# Designing a minibinder for a LuxR-type helix-turn-helix protein

The target is an actinomycete protein containing a LuxR-type helix-turn-helix domain. Its site spans helices and loops, with both hydrophobic and polar surfaces.

Target sequence, possibly one domain of the protein: MTRRVIHRFPRTPQGRSAAARATERLTEREAEVLRLVARGPSNAELAAELHLSEATVKTHLTRVSTNLDLRDRVQAVVFAYEHGLVTPGATD

Starting minibinder, 90 residues: MPPLSKKTNKKIIKKLKKLEKKAKKFGLGKIAKKVDRLIKKMEKAPLSADAAMRDVHRILRGVIAAKVSKKDRQELLDVIAEIVDLISNN

Folding the sequences together gives this model.
């Protein structure tokens, strides 16, 4: 075997964004929910946008918090902002 | 959407008054004004859970963006988390 290990790609860690590193433990759906919840929609609004039930949205929010070892929804929103998943809104 | 119960609405107002006081203490006048506007709105009549969450989340965004120490920010975030819990468990 010549080299299956084509770690050729010294894909340096610098090639991955802080956002990508921060969300590695989340499924794609969980990361989407996290980015959207940080922008301020209610669970009902999230459910409508994602074509999910509110119960499913709540389950995703719980899993996001657990997977990131965060205490609650507020800490998940803070996490999203600190890691560049969202930019703070300019308007109120 | 049904409004929050009168009991829950009153508990949230109490926490919002605490939040406003801390925001003023930390020099966050704009945030304190947003909190005061929400207090006054809820004193007139209880909001729905969705309306209350939207207003609280707008305040939360301001706190996240605020130029304060991590310690001061965390004090504000802890009060906001109590409020979010009250809205969620109405």
């Amino acid at each position: 075997m010549t080299r299956r290990v084509i770690h050729r790609f010294p894909r340096t860690p610098q090639g991955r964004s802080a956002a990508a590193r921060a969300t590695e433990r989340l499924t794609e759906r969980e990361a989407e929910v996290l980015r959207l919840v940080a922008r301020g929609p209610s669970n009902a609004e999230l459910a409508a946008e994602l074509h999910l039930s509110e119960a499913t949205v709540k389950t995703h929010l719980t899993r996001v918090s657990t997977n990131l070892d965060l205490r609650d929804r507020v800490q998940a929103v803070v996490f999203a902002y600190e890691h560049g998943l969202v930019t703070p809104g300019a308007t109120d | 959407m049904p409004p929050l119960s009168k009991k829950t609405n009153k508990k949230i107002i109490k926490k919002l008054k605490k939040l406003e006081k801390k925001a003023k203490k930390f020099g966050l006048g704009k945030i304190a004004k947003k909190v005061d506007r929400l207090i006054k709105k809820m004193e007139k009549a209880p909001l729905s859970a969705d309306a209350a969450m939207r207003d609280v989340h707008r305040i939360l965004r301001g706190v996240i963006a605020a130029k304060v120490s991590k310690k001061d920010r965390q004090e504000l975030l802890d009060v906001i988390a109590e409020i979010v819990d009250l809205i969620s468990n109405n």

On the target, Val74, Val77, Val78 and Tyr81 form a hydrophobic patch, while polar residues include Ser42, Asn43, Glu45, Glu54, Lys58, Arg71 and Arg73. The binder faces the site with helices 3 and 4.

Every substitution is in the binder, and each candidate is compared with the template, the best design so far. All structures and changes in binding are computed from predicted complexes, not measured.

## Ala49 to Lys, Arg61 to Val

What happens when helix 3 gains one positive charge and loses another? Predicted binding is essentially unchanged, and the template stays. Neither residue at 49 steadily touches the target. Val61 loses arginine's hydrogen bond to the target's Arg39 backbone and salt bridge to Asp92 but still meets Tyr81, suggesting those polar contacts are dispensable.

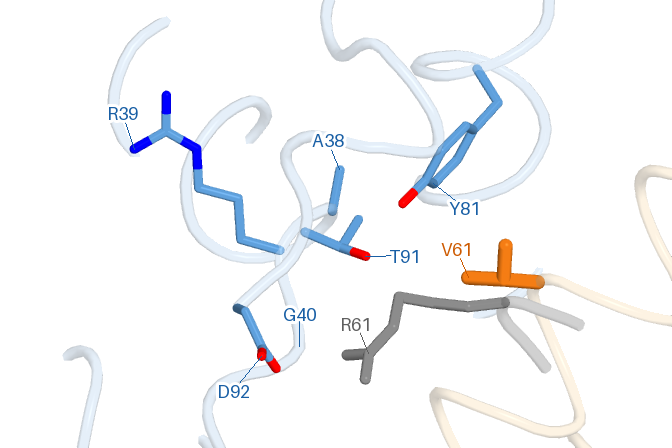
Arg61 to Val near target Arg39, Tyr81 and Asp92, with the old side chain gray, the new one orange and target residues blue. Each close-up shows one of several predicted models, with close polar atoms joined by dashes; the description keeps to bonds found in a majority of the models.

## Arg54 to His, Ile64 to Glu, Ala81 to Met

How do these substitutions across helices 3 and 4 fare? The modelled interface deteriorates sharply. In the template, Arg54 pairs with target Glu45, while Ile64 and Ala81 cover parts of the hydrophobic patch. The candidate cannot be placed reliably; burying a charge or crowding the patch could be responsible.

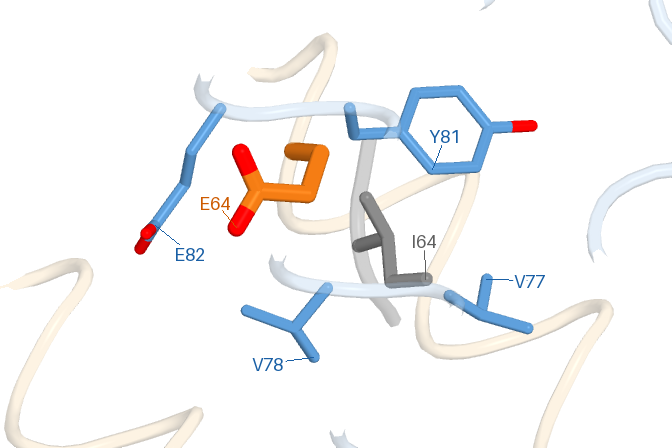
Ile64 to Glu beside target Val77, Val78, Tyr81 and Glu82.

## Leu60 to Ala, Arg61 to Ile

What comes of shortening two neighbours in helix 3? The pair is expected to hurt. Leu60 originally rests against target Val74 and Val77, and Arg61 against Tyr81. The new arrangement is uncertain, but alanine may leave the valines poorly covered.

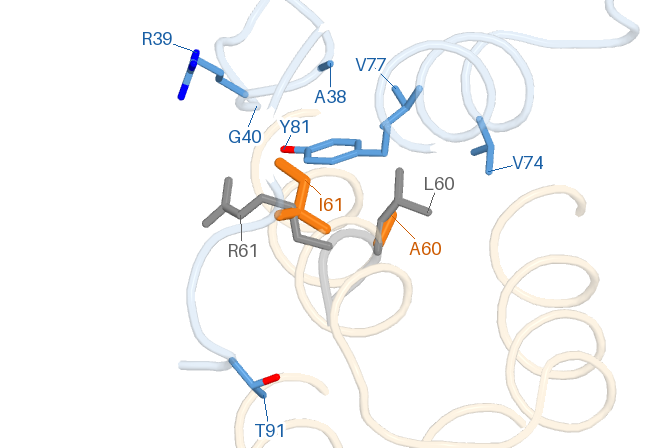
Leu60 to Ala and Arg61 to Ile near target Arg39, Val74, Val77 and Tyr81.

## Lys34 to Leu, Asp78 to Asn

Does removing a charge from each of helices 2 and 4 matter? The candidate performs about equally in silico and is not kept. Position 34 has no stable target contact either way. Asn78 only grazes target Arg71, where aspartate forms a salt bridge, so that bridge seems to contribute little.

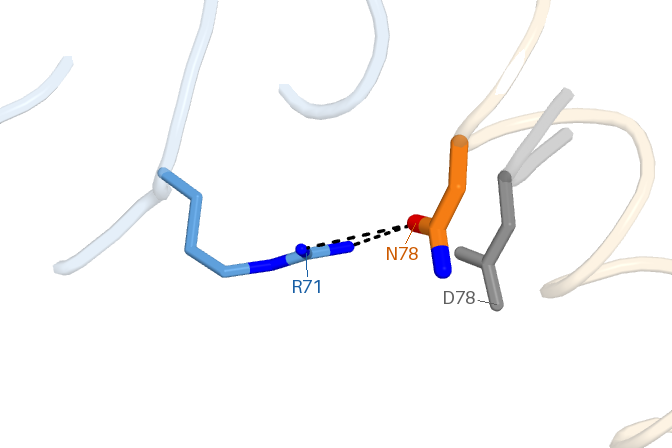
Asp78 to Asn beside target Arg71.

## Ala49 to Lys, Ser88 to Glu

What if helices 3 and 4 each gain a charge? Predicted binding is improved, and this candidate becomes the template. Neither original residue steadily engages the target. Lys49 now brushes target Ser42 and Glu54, while Glu88 hydrogen-bonds to the target's Asn43 backbone and pairs with its Arg73, despite the like-charged Glu54 nearby. The contacts point toward Glu88, though this candidate does not separate the substitutions.

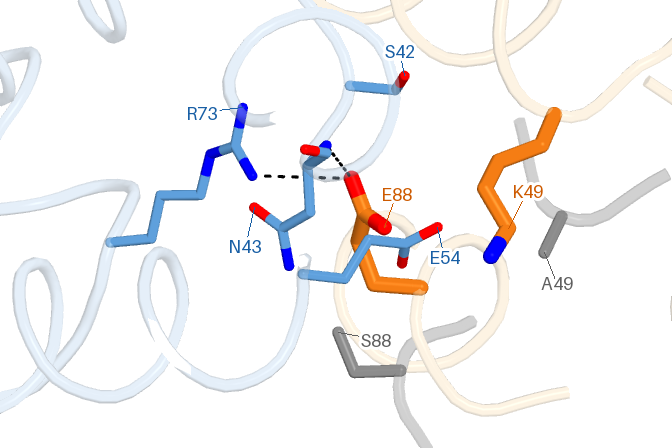
Ser88 to Glu and Ala49 to Lys with target Ser42, Asn43, Glu54 and Arg73.

## Arg61 to Thr, Ile64 to Phe, Ala81 to Trp

How do a threonine and two aromatic rings suit helices 3 and 4? They are computed to be strongly unfavorable. The three original residues all touch the hydrophobic patch, and the candidate has no dependable binding geometry. The rings may be too bulky for the space.

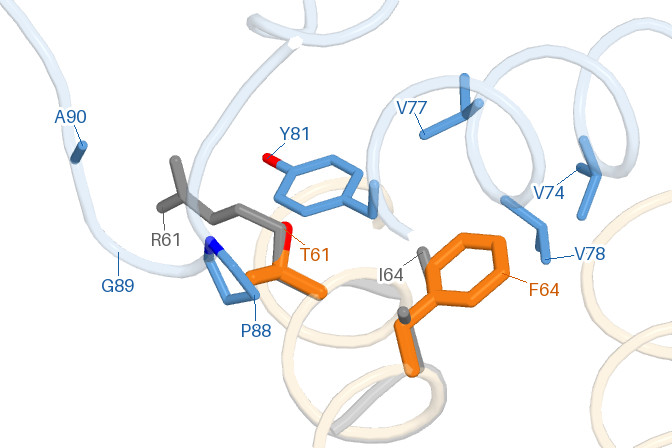
Ile64 to Phe and Arg61 to Thr, laid onto the template's pose, near target Val74, Val77, Val78 and Tyr81.

## Arg61 to Val

What does this helix 3 substitution do alone? The modelled interface holds level, so the template remains. Valine loses contact with target Thr91 but keeps Tyr81, and binder Glu88 gains a hydrogen bond to target Asn43. A short hydrophobic side chain appears sufficient here.

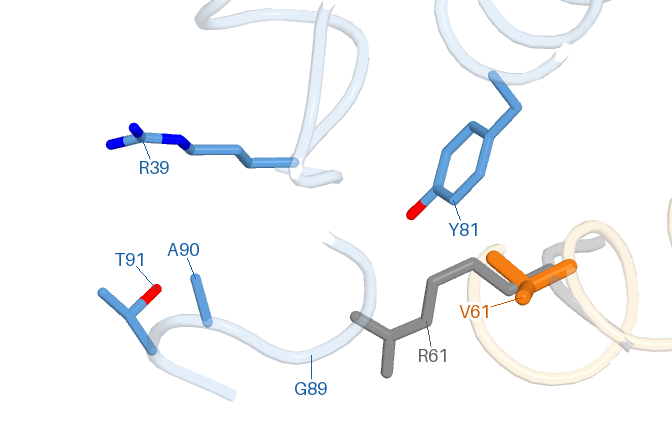
Arg61 to Val near target Arg39, Tyr81 and Thr91.

## Glu88 to Arg

What follows a charge reversal near the end of helix 4? Predicted binding is greatly reduced. Glutamate engages the target's Asn43 backbone and Arg73, whereas the arginine candidate has no trustworthy placement. Repulsion from target Arg73 is a likely reason.

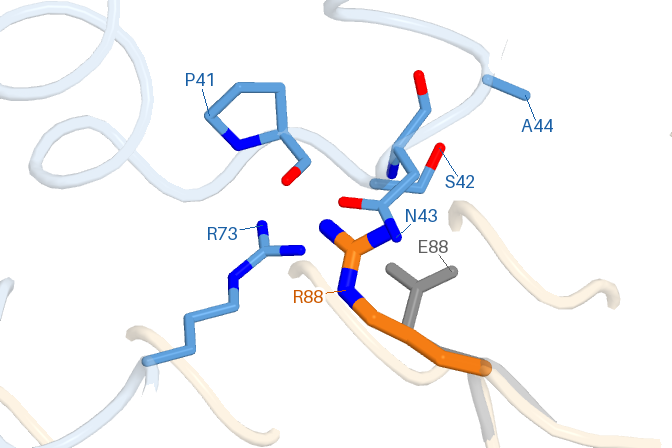
Glu88 to Arg, laid onto the template's pose, near target Ser42, Asn43 and Arg73.

## Leu77 to Val, Glu88 to His

How does helix 4 do with valine and histidine? The candidate underperforms in silico. Val77 retains target Val78 but no longer reaches Val74. His88 touches target Asn43 and hydrogen-bonds to Arg73, without glutamate's salt bridge or backbone bond. Either loss could matter.

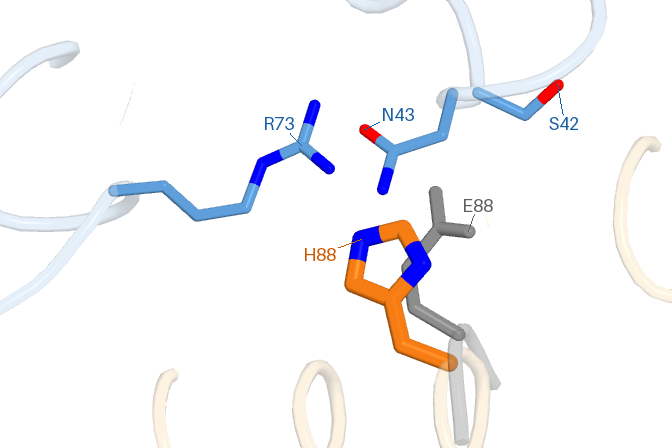
Glu88 to His beside target Ser42, Asn43 and Arg73.

## Arg54 to Ile

What if this helix 3 position turns hydrophobic? The change is expected to hurt. Arginine forms a salt bridge with target Glu45, which isoleucine scarcely reaches. Losing that charge pair apparently outweighs a new hydrogen bond between binder Glu88 and target Asn43.

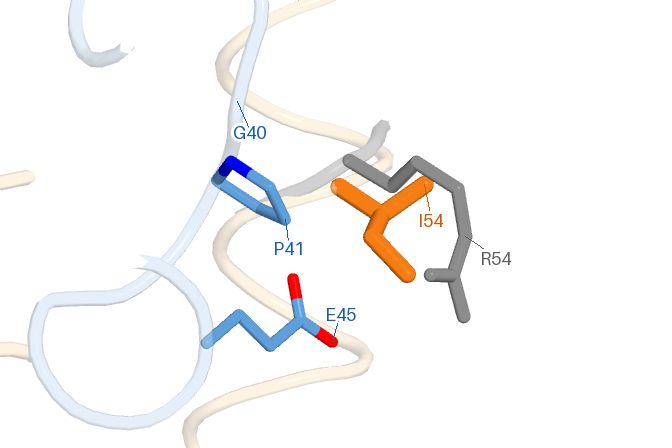
Arg54 to Ile near target Gly40, Pro41 and Glu45.

## Asp50 to Asn

What does exchanging an acid for its amide do in helix 3? The modelled interface improves, giving a new template. Both residues hydrogen-bond to target Ser42 and lie against Glu45. Asparagine probably relieves repulsion from that glutamate while preserving the fit.

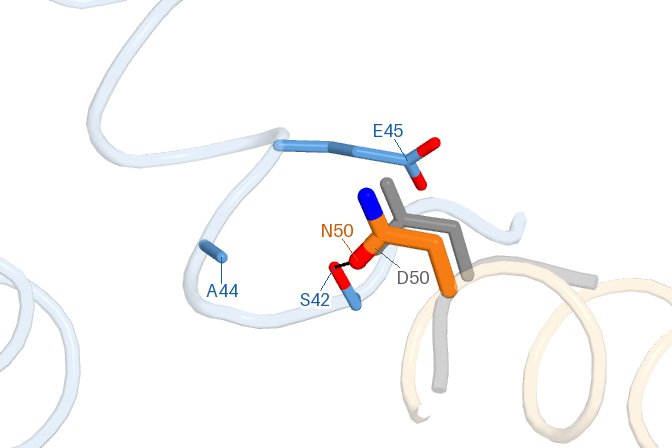
Asp50 to Asn beside target Ser42, Ala44 and Glu45.

## Arg61 to Gly, Leu77 to Glu, Ile80 to Val

How does this trio in helices 3 and 4 compare? It is computed to be unfavorable. Gly61 loses target Tyr81, and Glu77 trades contact with target Val74 for a hydrogen bond to Gln75, bringing charge against Val78. Position 80 skims target Val74 either way. Poorer hydrophobic coverage may outweigh a new salt bridge between binder Arg73 and target Glu82.

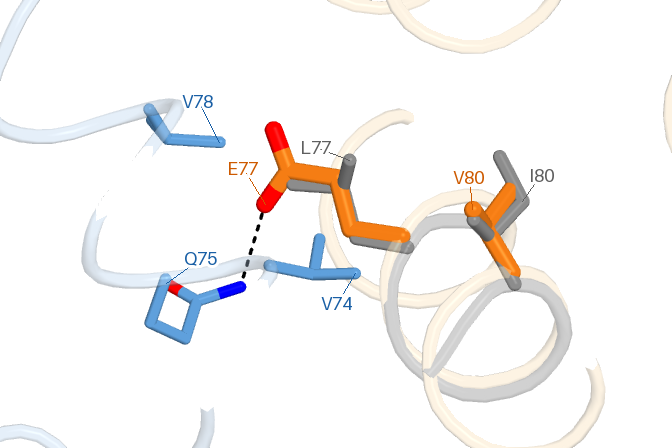
Leu77 to Glu and Ile80 to Val near target Val74, Gln75 and Val78.

## Lys7 to Leu, Ser48 to Asn, Arg61 to Val

What results from altering helix 1, a loop and helix 3 together? The candidate outperforms the template in silico and replaces it. Positions 7 and 48 have no lasting target contact before or after, and position 61 stays against target Tyr81. Elsewhere, Lys49 gains a salt bridge to target Glu54, and Ile64 reaches target Val77. These shifts may explain the gain, but no single substitution can be credited.

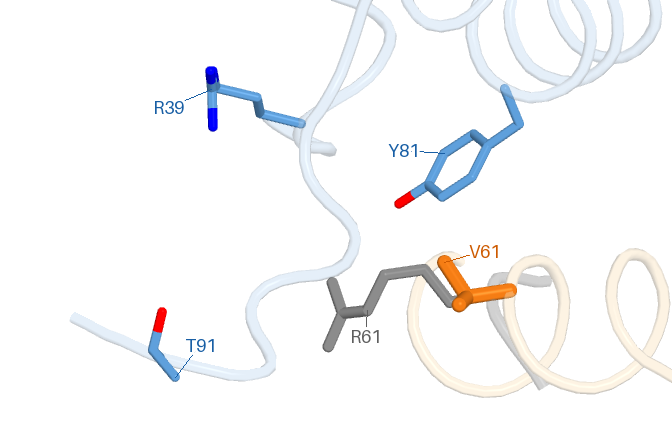
Arg61 to Val with target Arg39, Tyr81 and Thr91.

## Met53 to Phe, His57 to Tyr, Glu88 to Gly

What about larger rings in helix 3 and glycine in helix 4? Predicted binding falls steeply. Phe53 keeps target Ser42 and adds Arg73, while Tyr57 hydrogen-bonds to the target backbone at Val37 instead of Ala38. Gly88 forfeits glutamate's bonds to target Asn43, Lys58 and Arg73. Binder Lys49, Val61 and Ile64 also lose contacts, suggesting widespread disruption.

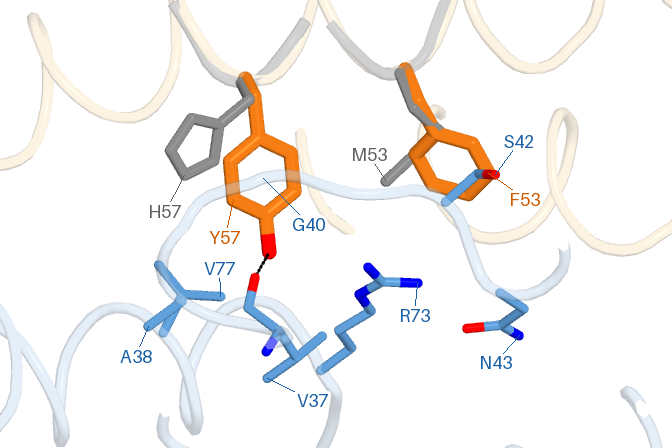
His57 to Tyr and Met53 to Phe near target Val37, Ala38, Ser42 and Arg73.

## Glu43 to Gln, Val79 to Ile

Do these substitutions in helices 2 and 4 make a difference? Predicted binding is about the same, and neither is carried forward. Both positions lack steady target contacts before and after, which fits the outcome.

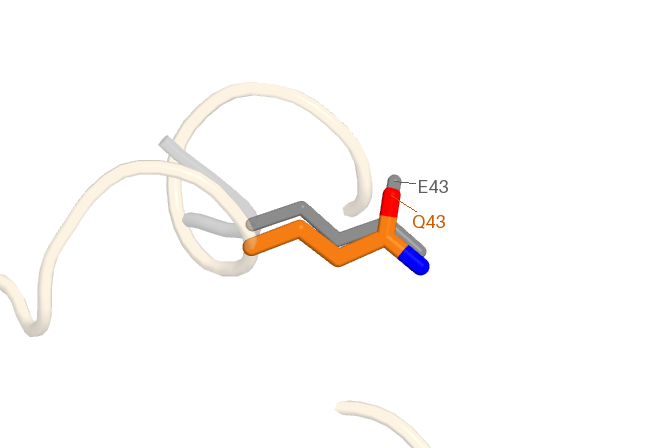
Glu43 to Gln, with no target residue close enough to draw.

## Asn50 to His

How does a ring compare with an amide here in helix 3? The modelled interface deteriorates. Histidine keeps asparagine's contacts with target Ser42 and Glu45, so local contacts do not explain the result. Its bulk may shift the binder, since Lys49 loses its bridge to target Glu54 and Glu88 its backbone hydrogen bond to target Lys58.

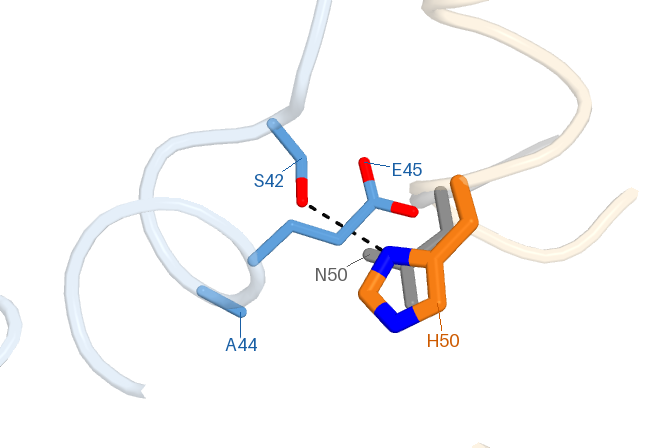
Asn50 to His beside target Ser42, Ala44 and Glu45.

## Gln74 to Leu, Leu77 to Ile, Asp78 to Ser

What happens when this stretch of helix 4 is reworked? The candidate underperforms in silico. Position 74 remains marginal to the interface, Ile77 keeps target Val78 but loses Val74, and Ser78 gives up the bridge to target Arg71. Lys49 also parts from target Glu54. Since the Asn78 candidate tolerates losing the Arg71 bridge, leucine's shape may matter more.

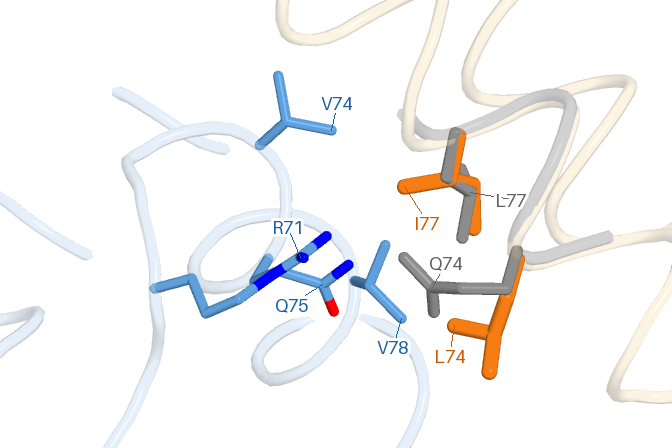
Leu77 to Ile and Gln74 to Leu near target Arg71, Val74, Gln75 and Val78.

## Asn50 to Thr, Val84 to Thr, Glu88 to Asp

How do three short polar side chains fare in helices 3 and 4? They are expected to hurt greatly. Thr50 loses the hydrogen bond to target Ser42, and Thr84 meets target Arg73 instead of Val74. Asp88 retains target Asn43 and Arg73 but loses Ser42 and Lys58. Binder Met53 and Ile80 gain contacts, while Ile64 leaves target Val77. Keeping the charge at 88 seems insufficient to offset the combined losses.

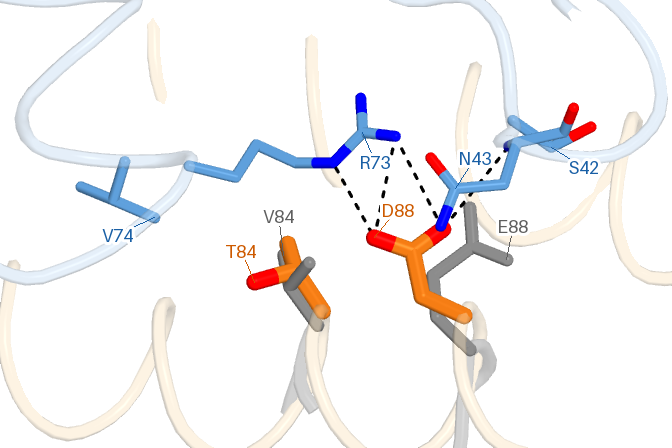
Glu88 to Asp and Val84 to Thr near target Ser42, Asn43, Arg73 and Val74.

## What this target wants from a binder

The best design carries Lys7 to Leu, Ser48 to Asn, Ala49 to Lys, Asp50 to Asn, Arg61 to Val and Ser88 to Glu. Its predicted binding is far better than the starting design's, and its interface is modelled with confidence.

Final sequence: MPPLSKLTNKKIIKKLKKLEKKAKKFGLGKIAKKVDRLIKKMEKAPLNKNAAMRDVHRILVGVIAAKVSKKDRQELLDVIAEIVDLIENN

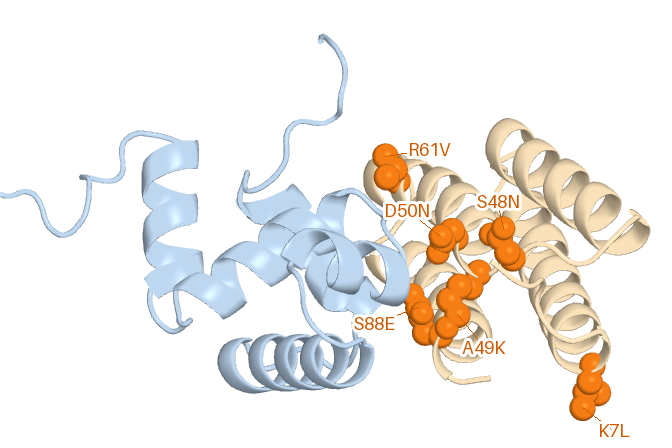
The final complex, with the target pale blue, the binder pale orange and side chains that differ from the start as orange spheres.

The predictions favor aliphatic side chains over the target's hydrophobic patch, supplied by binder Leu60, Ile64, Leu77, Ala81 and Val84. At 61, either valine or arginine serves against target Tyr81. Candidates that shorten the leucines or add large rings or acids at the patch fare worse, although all carry several substitutions.

On the polar surface, the predictions favor glutamate at 88 for target Asn43 and Arg73, arginine at 54 for target Glu45, and neutral asparagine at 50 beside target Ser42 and Glu45. Lys49 pairs with target Glu54 and His57 bonds to the target's Ala38 backbone, though neither is tested alone. The clearest choices to avoid, by these predictions, are arginine at 88, isoleucine at 54, and aspartate or histidine at 50.